Biochemist: The target is a bacterial PemK/MazF family toxin from a type II toxin-antitoxin system, and the binder is an 87-residue minibinder.

Target: MTRFEFGDIVLLNAFPYFHLSEVKKRPAVVLADTGDYDFIIARITSGDARDAYDFVVSSWKQCGLLLASVIRLSKIATLDKRLVLKKLGKLGSPERKKIRSHLKILFDL

Starting binder: DERLRRRMKRIYNRLYREFKRVSRLFERLKGRLSSAKAAKLKDMVLILDVYLDEAQDAIDDLNVKKFRVVVRIIKRRFRDFYRVLNQ

A model of the two together, with the target as the first chain:
């Protein structure tokens, strides 16, 4: 069973969202691996940042993203690990630290 | 804006048909290729698929600038795929 780490960037075969008429391949960042067949991720998009919970990935090329990207930290899901097509890379240490801070604020911790 | 979206969709549909041809070609040939070459081409097909999804998003958002950038990348990556295949 594959284990993922906080900050891993993965490409998913099917990402659940409200409009599921077509399945698209989407990047996501791993937030937690619960040690079973599932893991917790946040959505990544090539769109613009929209609110305070969006995190702009300044080093997107270095972590394996294909376009300039934003992590939508408010768009969290528990997904089956079998949806992972490929590990694209991993966020650098500075970005991982900043994301931890954003998550504390999001969850009022 | 409907006319612009329809024009972009026509370009997308052309690229998607080429992607289907490339995907089928890879699936037919992969067993006859070295492991390294097959892995490289598999990654290239996967990345083309991702860029096509980005192109579709750009159409949905009527984002002409993003669409043009993504289309140029897709066309270059088709050329790269055939170059690697024929090496």
């Amino acid at each position: 069973m594959t284990r993922f780490e906080f900050g891993d960037i993965v490409l998913l075969n099917a990402f659940p969202y409200f409009h599921l008429s077509e399945v698209k391949k989407r990047p996501a960042v791993v937030l937690a691996d619960t040690g079973d067949y599932d893991f917790i991720i946040a959505r990544i998009t090539s769109g613009d940042a929209r609110d305070a919970y969006d995190f702009v990935v300044s080093s997107w090329k270095q972590c394996g993203l294909l376009l300039a990207s934003v992590i939508r930290l408010s768009k969290i899901a528990t997904l089956d690990k079998r949806l992972v097509l490929k590990k694209l890379g991993k966020l650098g240490s500075p970005e991982r630290k900043k994301i931890r801070s954003h998550l504390k604020i999001l969850f009022d911790l | 804006d409907e006319r612009l979206r329809r024009r972009m969709k026509r370009i997308y549909n052309r690229l998607y048909r080429e992607f289907k041809r490339v995907s089928r070609l890879f699936e037919r040939l992969k067993g006859r290729l070295s492991s390294a070459k097959a892995a490289k081409l598999k990654d290239m097909v996967l990345i083309l698929d991702v860029y096509l999804d980005e192109a579709q998003d750009a159409i949905d958002d009527l984002n002409v600038k993003k669409f043009r950038v993504v289309v140029r990348i897709i066309k270059r990556r088709f050329r790269d795929f055939y170059r690697v295949l024929n090496q």

Where is the site?

Structural biologist: It spans target strand residues L11, R26, L85 and K86, and loop residues V23, K24, K25, S46, G47, L66 and L67. The binder meets it with helices 2 and 3. All structures and binding effects here are model predictions, not experimental findings.

Biochemist: Binder L46, on helix 2, nestles against target L11, K25, L85 and K86. Does L46K give a stronger or weaker predicted binder?

Structural biologist: Far weaker, with no reliable pose. Lysine probably brings an unwelcome charge among leucines and other lysines.

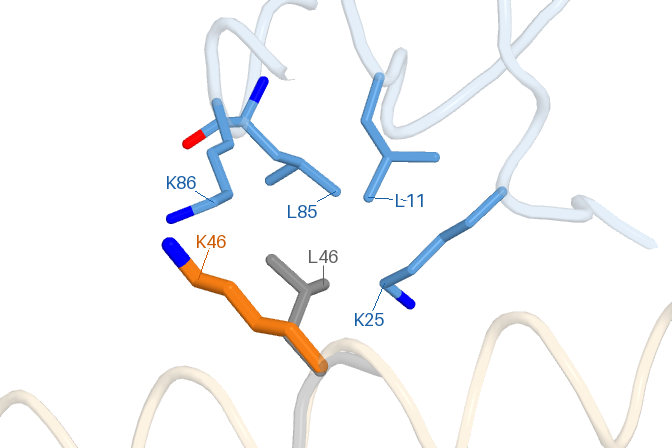
L46K overlaid on the earlier pose near L11, K25, L85 and K86, with the old side chain gray, the new one orange and target residues blue. Throughout, dashed lines are the polar contacts of just the one model drawn; a bond that most other predictions lack is treated as absent in the text.

Biochemist: On helix 2, D43 forms a salt bridge with target K86, while E54 hydrogen-bonds to target S46 and touches L67. Which way does predicted binding move with D43F plus E54G?

Structural biologist: Sharply downward, leaving the placement uncertain. Both acids are gone and glycine may loosen the helix, so either substitution could be responsible.

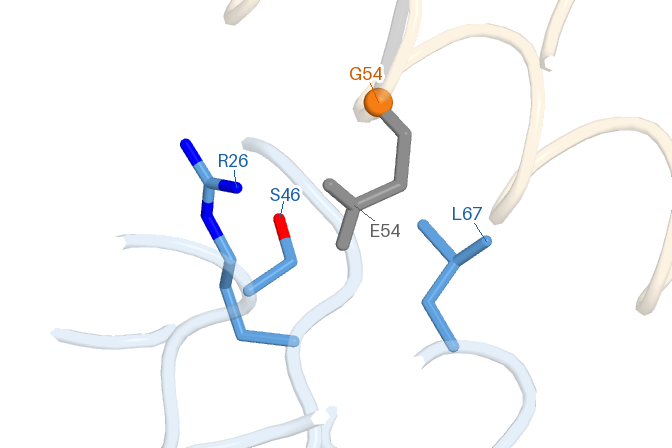
E54G overlaid on the earlier pose, near target R26, S46 and L67.

Biochemist: Is D43L alone, replacing that partner of target K86, predicted to bind more tightly than the running best?

Structural biologist: No, far less tightly, and no dependable pose emerges. Leucine cannot form the salt bridge, whose loss may explain the previous mutant too.

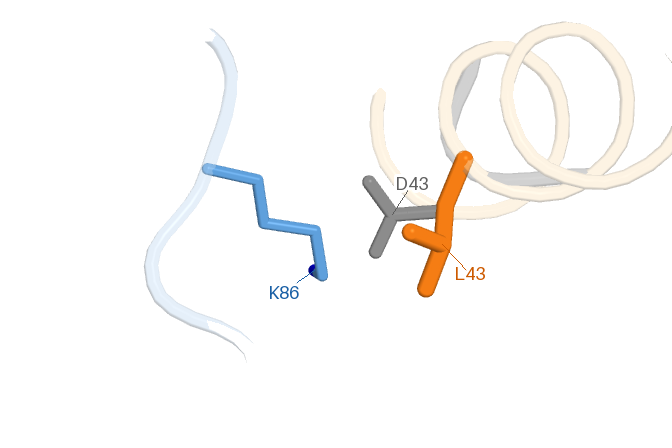
D43L overlaid on the earlier pose, near target K86.

Biochemist: S23 on helix 1 and R76 on helix 3 make no lasting target contact. Is S23E with R76Q predicted to be beneficial, detrimental or neutral?

Structural biologist: Neutral. Neither new residue engages the target, which probably explains the tolerance.

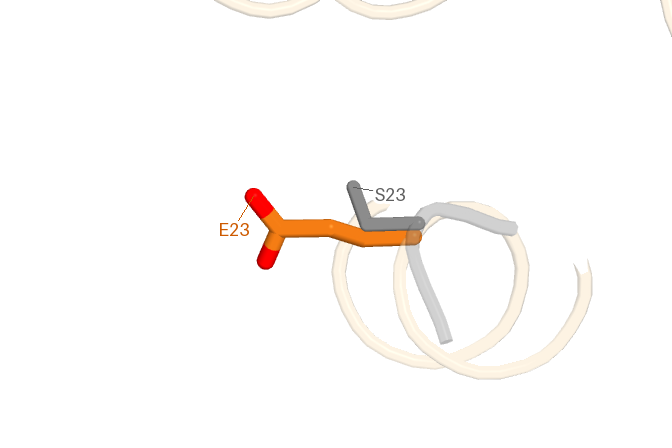
S23E, with no target residue close enough to draw.

Biochemist: D57, on helix 2, forms salt bridges with target K24 and R26. Is D57S stronger or weaker in the model?

Structural biologist: Weaker. Serine only grazes them, and this basic patch apparently prefers a negative charge.

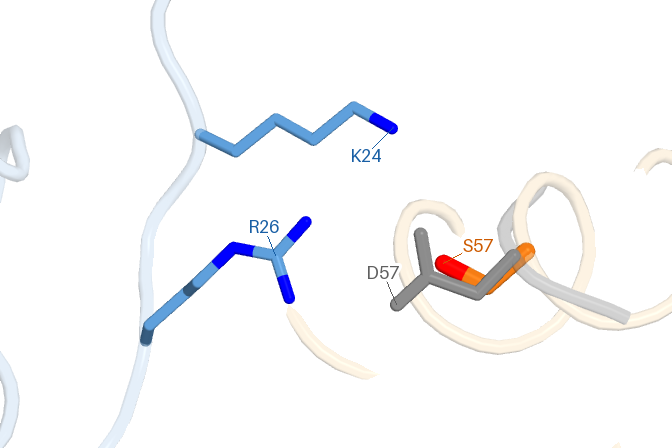
D57S with target K24 and R26.

Biochemist: Q56, on helix 2, rests against target K24 and hydrogen-bonds to it. Where does predicted binding go with Q56H plus L46F, in the pocket by target L11?

Structural biologist: Steeply downward, without a trustworthy pose. Phenylalanine may be too bulky for the pocket, though histidine could contribute.

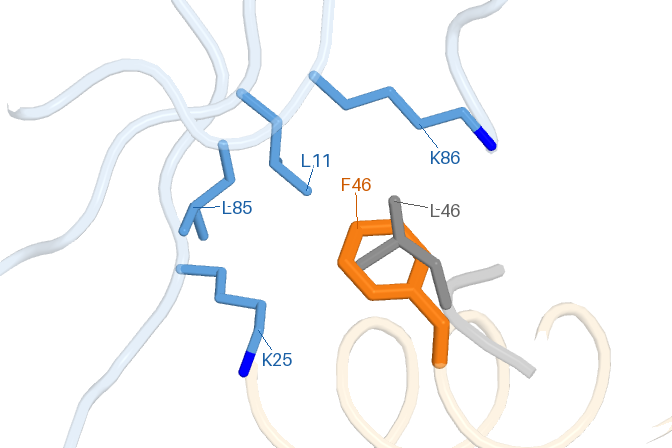
L46F with target L11, K25, L85 and K86.

Biochemist: On helix 2, S35 has no steady target contact, while D49 lies against target K25 in a salt bridge. Should S35G with D49E bind more tightly?

Structural biologist: No, about as tightly, by prediction. G35 stays uninvolved and E49 preserves the K25 contacts, so either acid seems to serve. Binder Q56 loses its hydrogen bond to target K24 at no evident net cost.

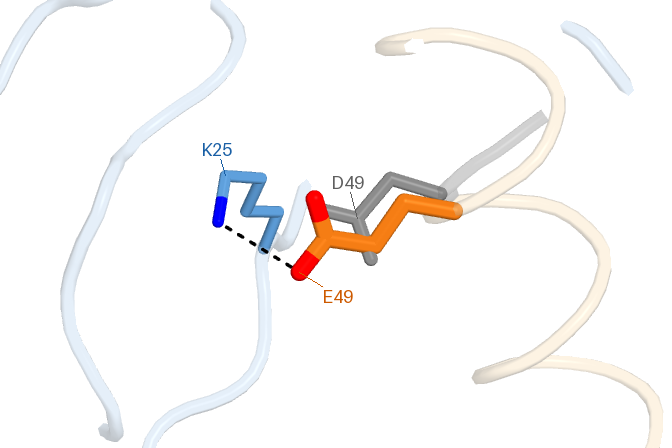
D49E with target K25.

Biochemist: Along helix 2, V50 touches target L11 and L66, while D53 touches target K24 and hydrogen-bonds to the K25 backbone. What label does the model give V50A with D53E?

Structural biologist: Detrimental. A50 reaches only L11, and E53 keeps K24 but loses the backbone bond. Binder L46 also slips from target K86, while binder K66 settles against target S46. Thinner packing or the missing bond could explain the decline.

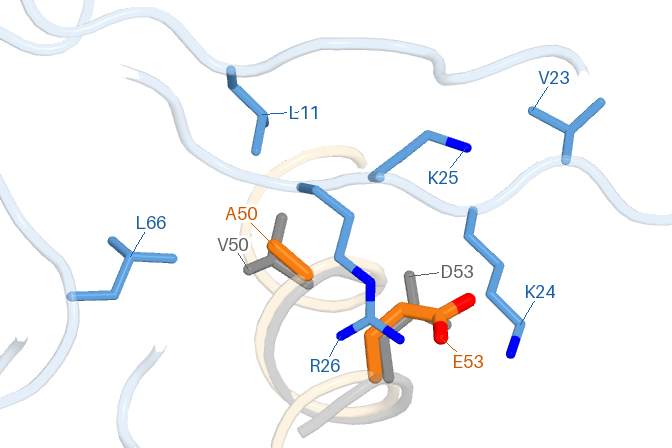
V50A and D53E with target L11, V23, K24, K25, R26 and L66.

Biochemist: Binder K66, on helix 3, hydrogen-bonds to target S46. Is K66A with D49N, at the bridge to target K25, predicted stronger or weaker?

Structural biologist: Much weaker, with no convincing pose. Asparagine lacks the charge and alanine cannot make the side-chain bond, but their effects cannot be separated.

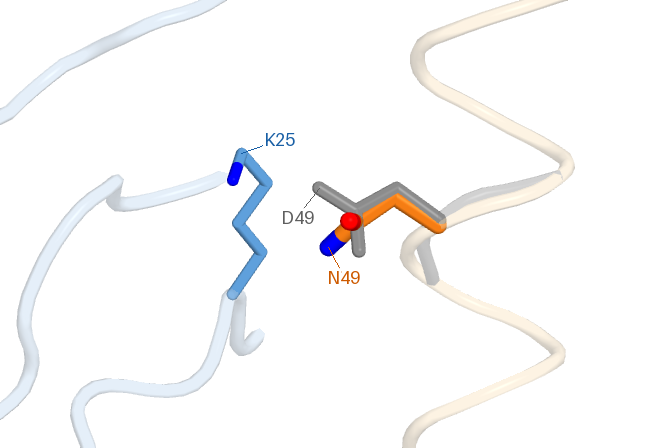
D49N overlaid on the earlier pose, near target K25.

Biochemist: Y51, on helix 2, lies against target L66 and L67 and hydrogen-bonds to the L66 backbone. Which way does computed binding move with Y51P plus D49T, opposite target K25?

Structural biologist: Far downward. P51 retains only a nonpolar contact with L66, T49 touches K25 without a salt bridge, and binder L46 loses target K86. Proline may also distort the helix.

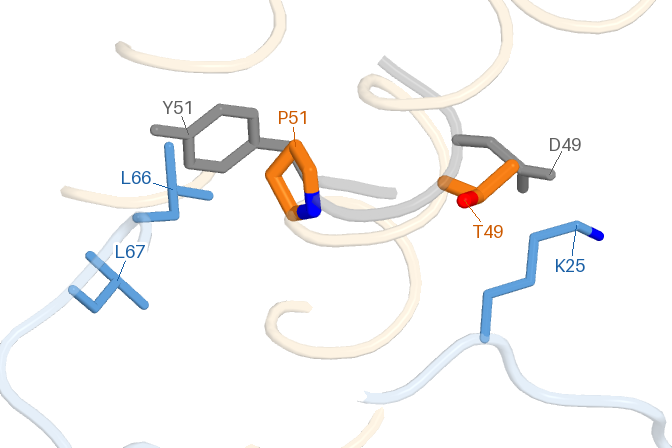
Y51P and D49T with target K25, L66 and L67.

Biochemist: D60, on helix 2, forms a salt bridge with target K24. Is D60A with K66L, replacing the partner of target S46, expected to bind more tightly?

Structural biologist: No, less tightly in the model. A60 has no lasting contact and the new leucine merely brushes S46. Either lost polar interaction might matter.

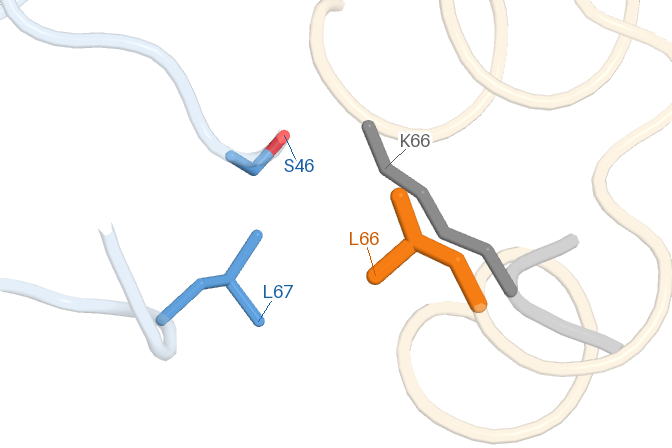
K66L with target S46 and L67.

Biochemist: How would you label the prediction for L46I, in the pocket by target L11, with K66S, opposite target S46?

Structural biologist: Strongly detrimental, with the pose unresolved. Isoleucine branches nearer the backbone and may fit poorly, while serine may be too short.

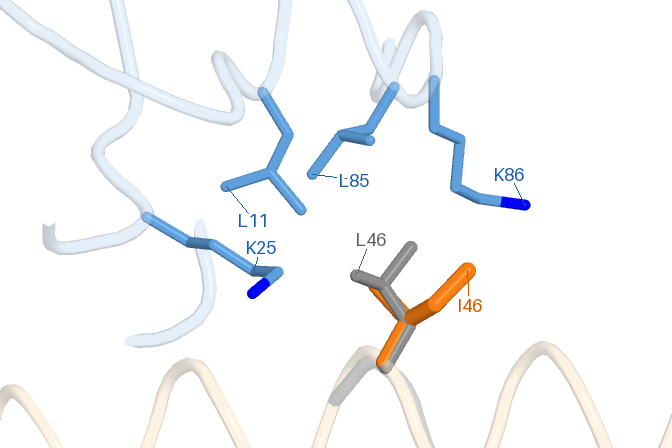
L46I overlaid on the earlier pose, near target L11, K25, L85 and K86.

Biochemist: Does L46R alone, replacing the leucine against target L11 and L85, make a stronger or weaker predicted binder?

Structural biologist: Far weaker, and it finds no credible placement. As with lysine, a positive charge probably suits neither those leucines nor target K25 and K86.

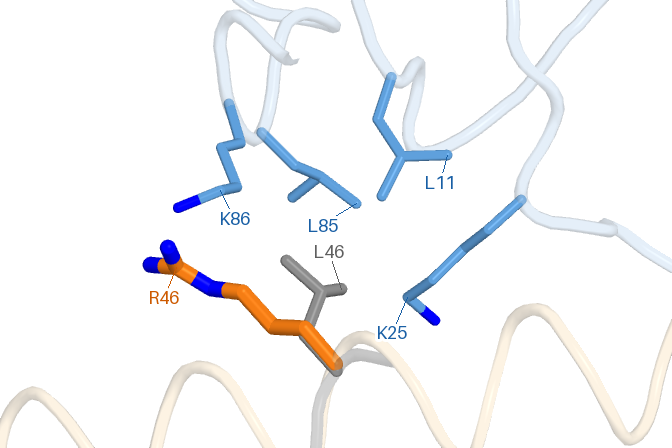
L46R overlaid on the earlier pose, near target L11, K25, L85 and K86.

Biochemist: Where does modelled binding go with D53W, at the bond to the target K25 backbone, plus K66N, at the bond to target S46?

Structural biologist: A long way down, with no settled pose. Tryptophan may crowd the loop, or asparagine may fall short of S46.

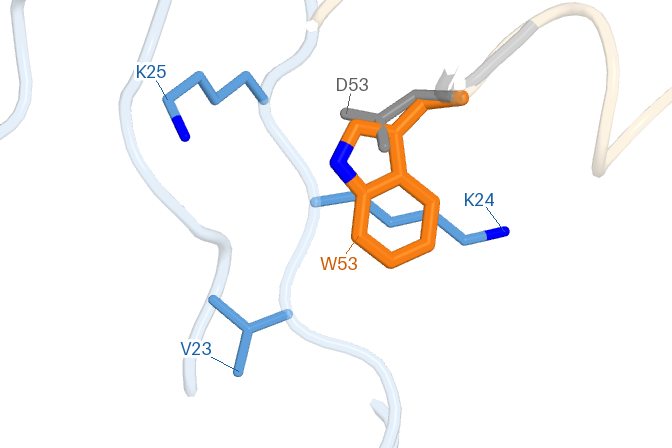
D53W with target V23, K24 and K25.

Biochemist: Take L46V, in the pocket by target L11, with K66H, opposite target S46. Is predicted binding tighter than the running best's?

Structural biologist: No, far less tight, and the pose is doubtful. Valine may underfill the pocket, although histidine's share is unknown.

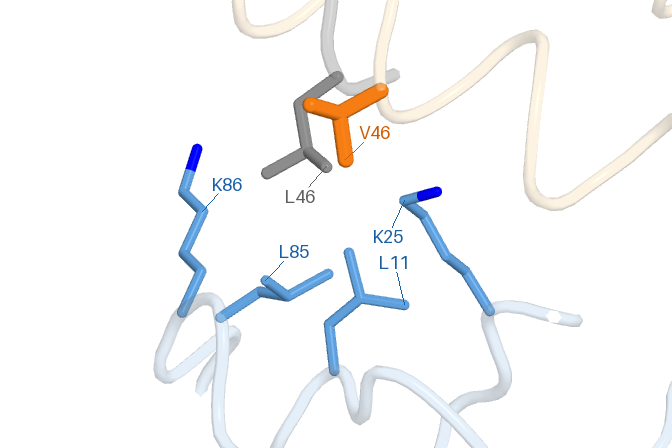
L46V with target L11, K25, L85 and K86.

Biochemist: What is the predicted label for D49E, at the bridge to target K25, with Q56K, replacing a hydrogen-bond partner of target K24?

Structural biologist: Neutral. E49 keeps the bridge, K56 just skims target E22, and binder K66 gains a bond to the target S46 backbone. Glutamine 56 looks dispensable.

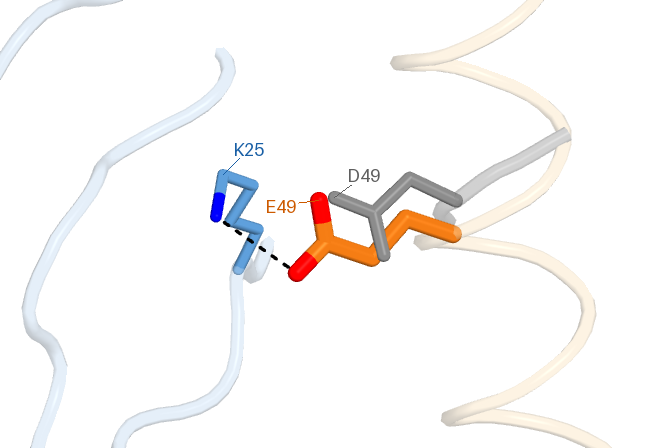
D49E with target K25.

Biochemist: D53 touches target K24 and bonds to the K25 backbone. Is D53Q stronger or weaker by prediction?

Structural biologist: Stronger, so it becomes the running best. Q53 keeps those contacts and also lies against K25. Its longer side chain offers more packing, and unlike the equally long glutamate, its amide can donate a hydrogen bond, which may suit that backbone.

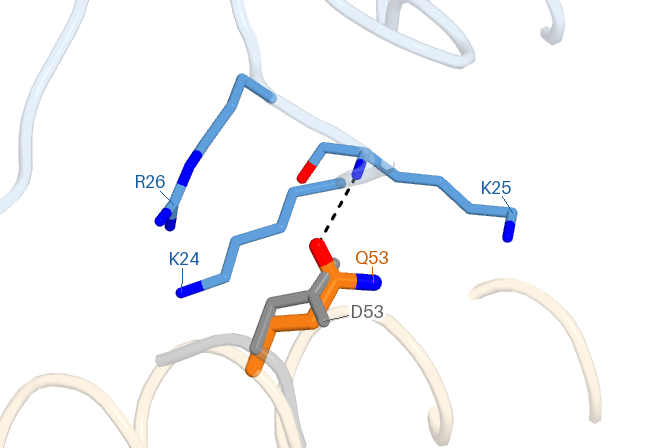
D53Q with target K24, K25 and R26.

Biochemist: With Q53 in place, Q56 only grazes target K24. Which direction does predicted binding take with Q56D?

Structural biologist: It stays flat, so we keep Q56. Aspartate also just brushes K24, probably too loosely for its charge to help.

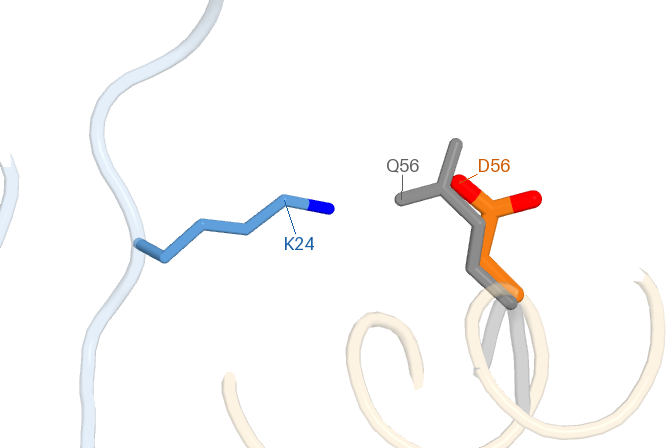
Q56D with target K24.

Biochemist: A38, on helix 2, has no steady target contact, and D49 still pairs with target K25. Is A38V with D49E predicted to bind more tightly than the running best?

Structural biologist: Yes, more tightly, and both carry forward. V38 makes no lasting contact and E49 keeps the same ones with K25, so the contacts don't explain the gain. D49E appeared in neutral pairs earlier, and neither substitution can take sole credit.

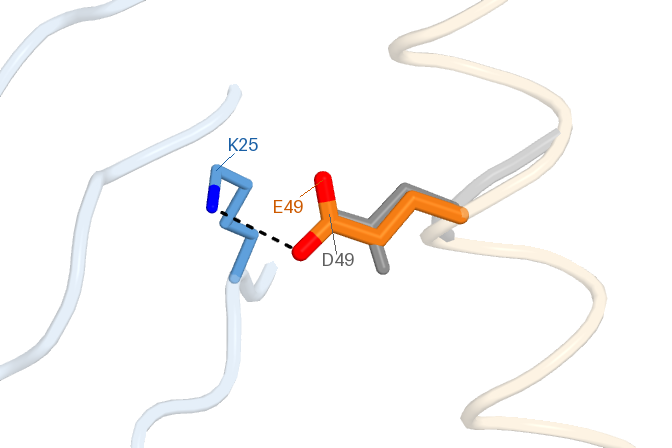
D49E with target K25.

Biochemist: Which design is best overall?

Structural biologist: The one carrying A38V, D49E and D53Q. Its predicted binding is far better than the starting design's, with a confidently modelled interface.

Final binder: DERLRRRMKRIYNRLYREFKRVSRLFERLKGRLSSAKVAKLKDMVLILEVYLQEAQDAIDDLNVKKFRVVVRIIKRRFRDFYRVLNQ

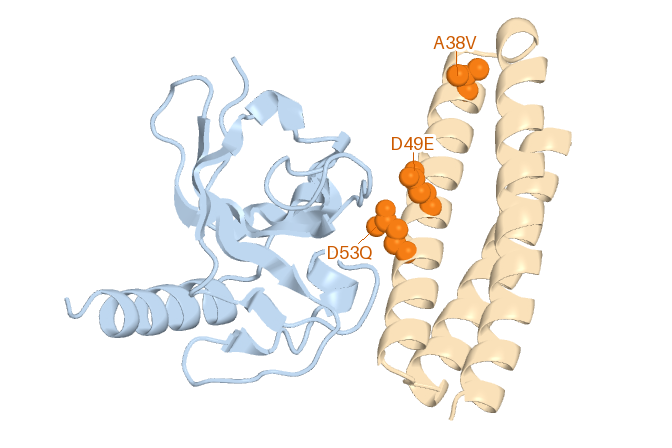
The final complex, with the target pale blue, the binder pale orange and side chains that differ from the start as orange spheres.

Biochemist: So what does this target want from a binder?

Structural biologist: The predictions favor a nonpolar core flanked by acids. Binder L46 fills the pocket by target L11 and L85, while I47, V50, Y51 and V70 cover the target's L66 and L67 loop. D43 pairs with target K86, an acid at 49 with K25, and D57 with K24. Glutamine at 53 suits the target's K24 and K25 loop, and binder E54 and K66 hydrogen-bond to target S46. Position 56 appears flexible.

The predictions argue most clearly against positive charge at 46 and losing the acid at 43 or 57. Other replacements at 46, uncharged residues at 49, alanine at 50, proline at 51, glutamate or tryptophan at 53, and removing E54, D60 or K66 also look risky, though that evidence comes only from paired substitutions.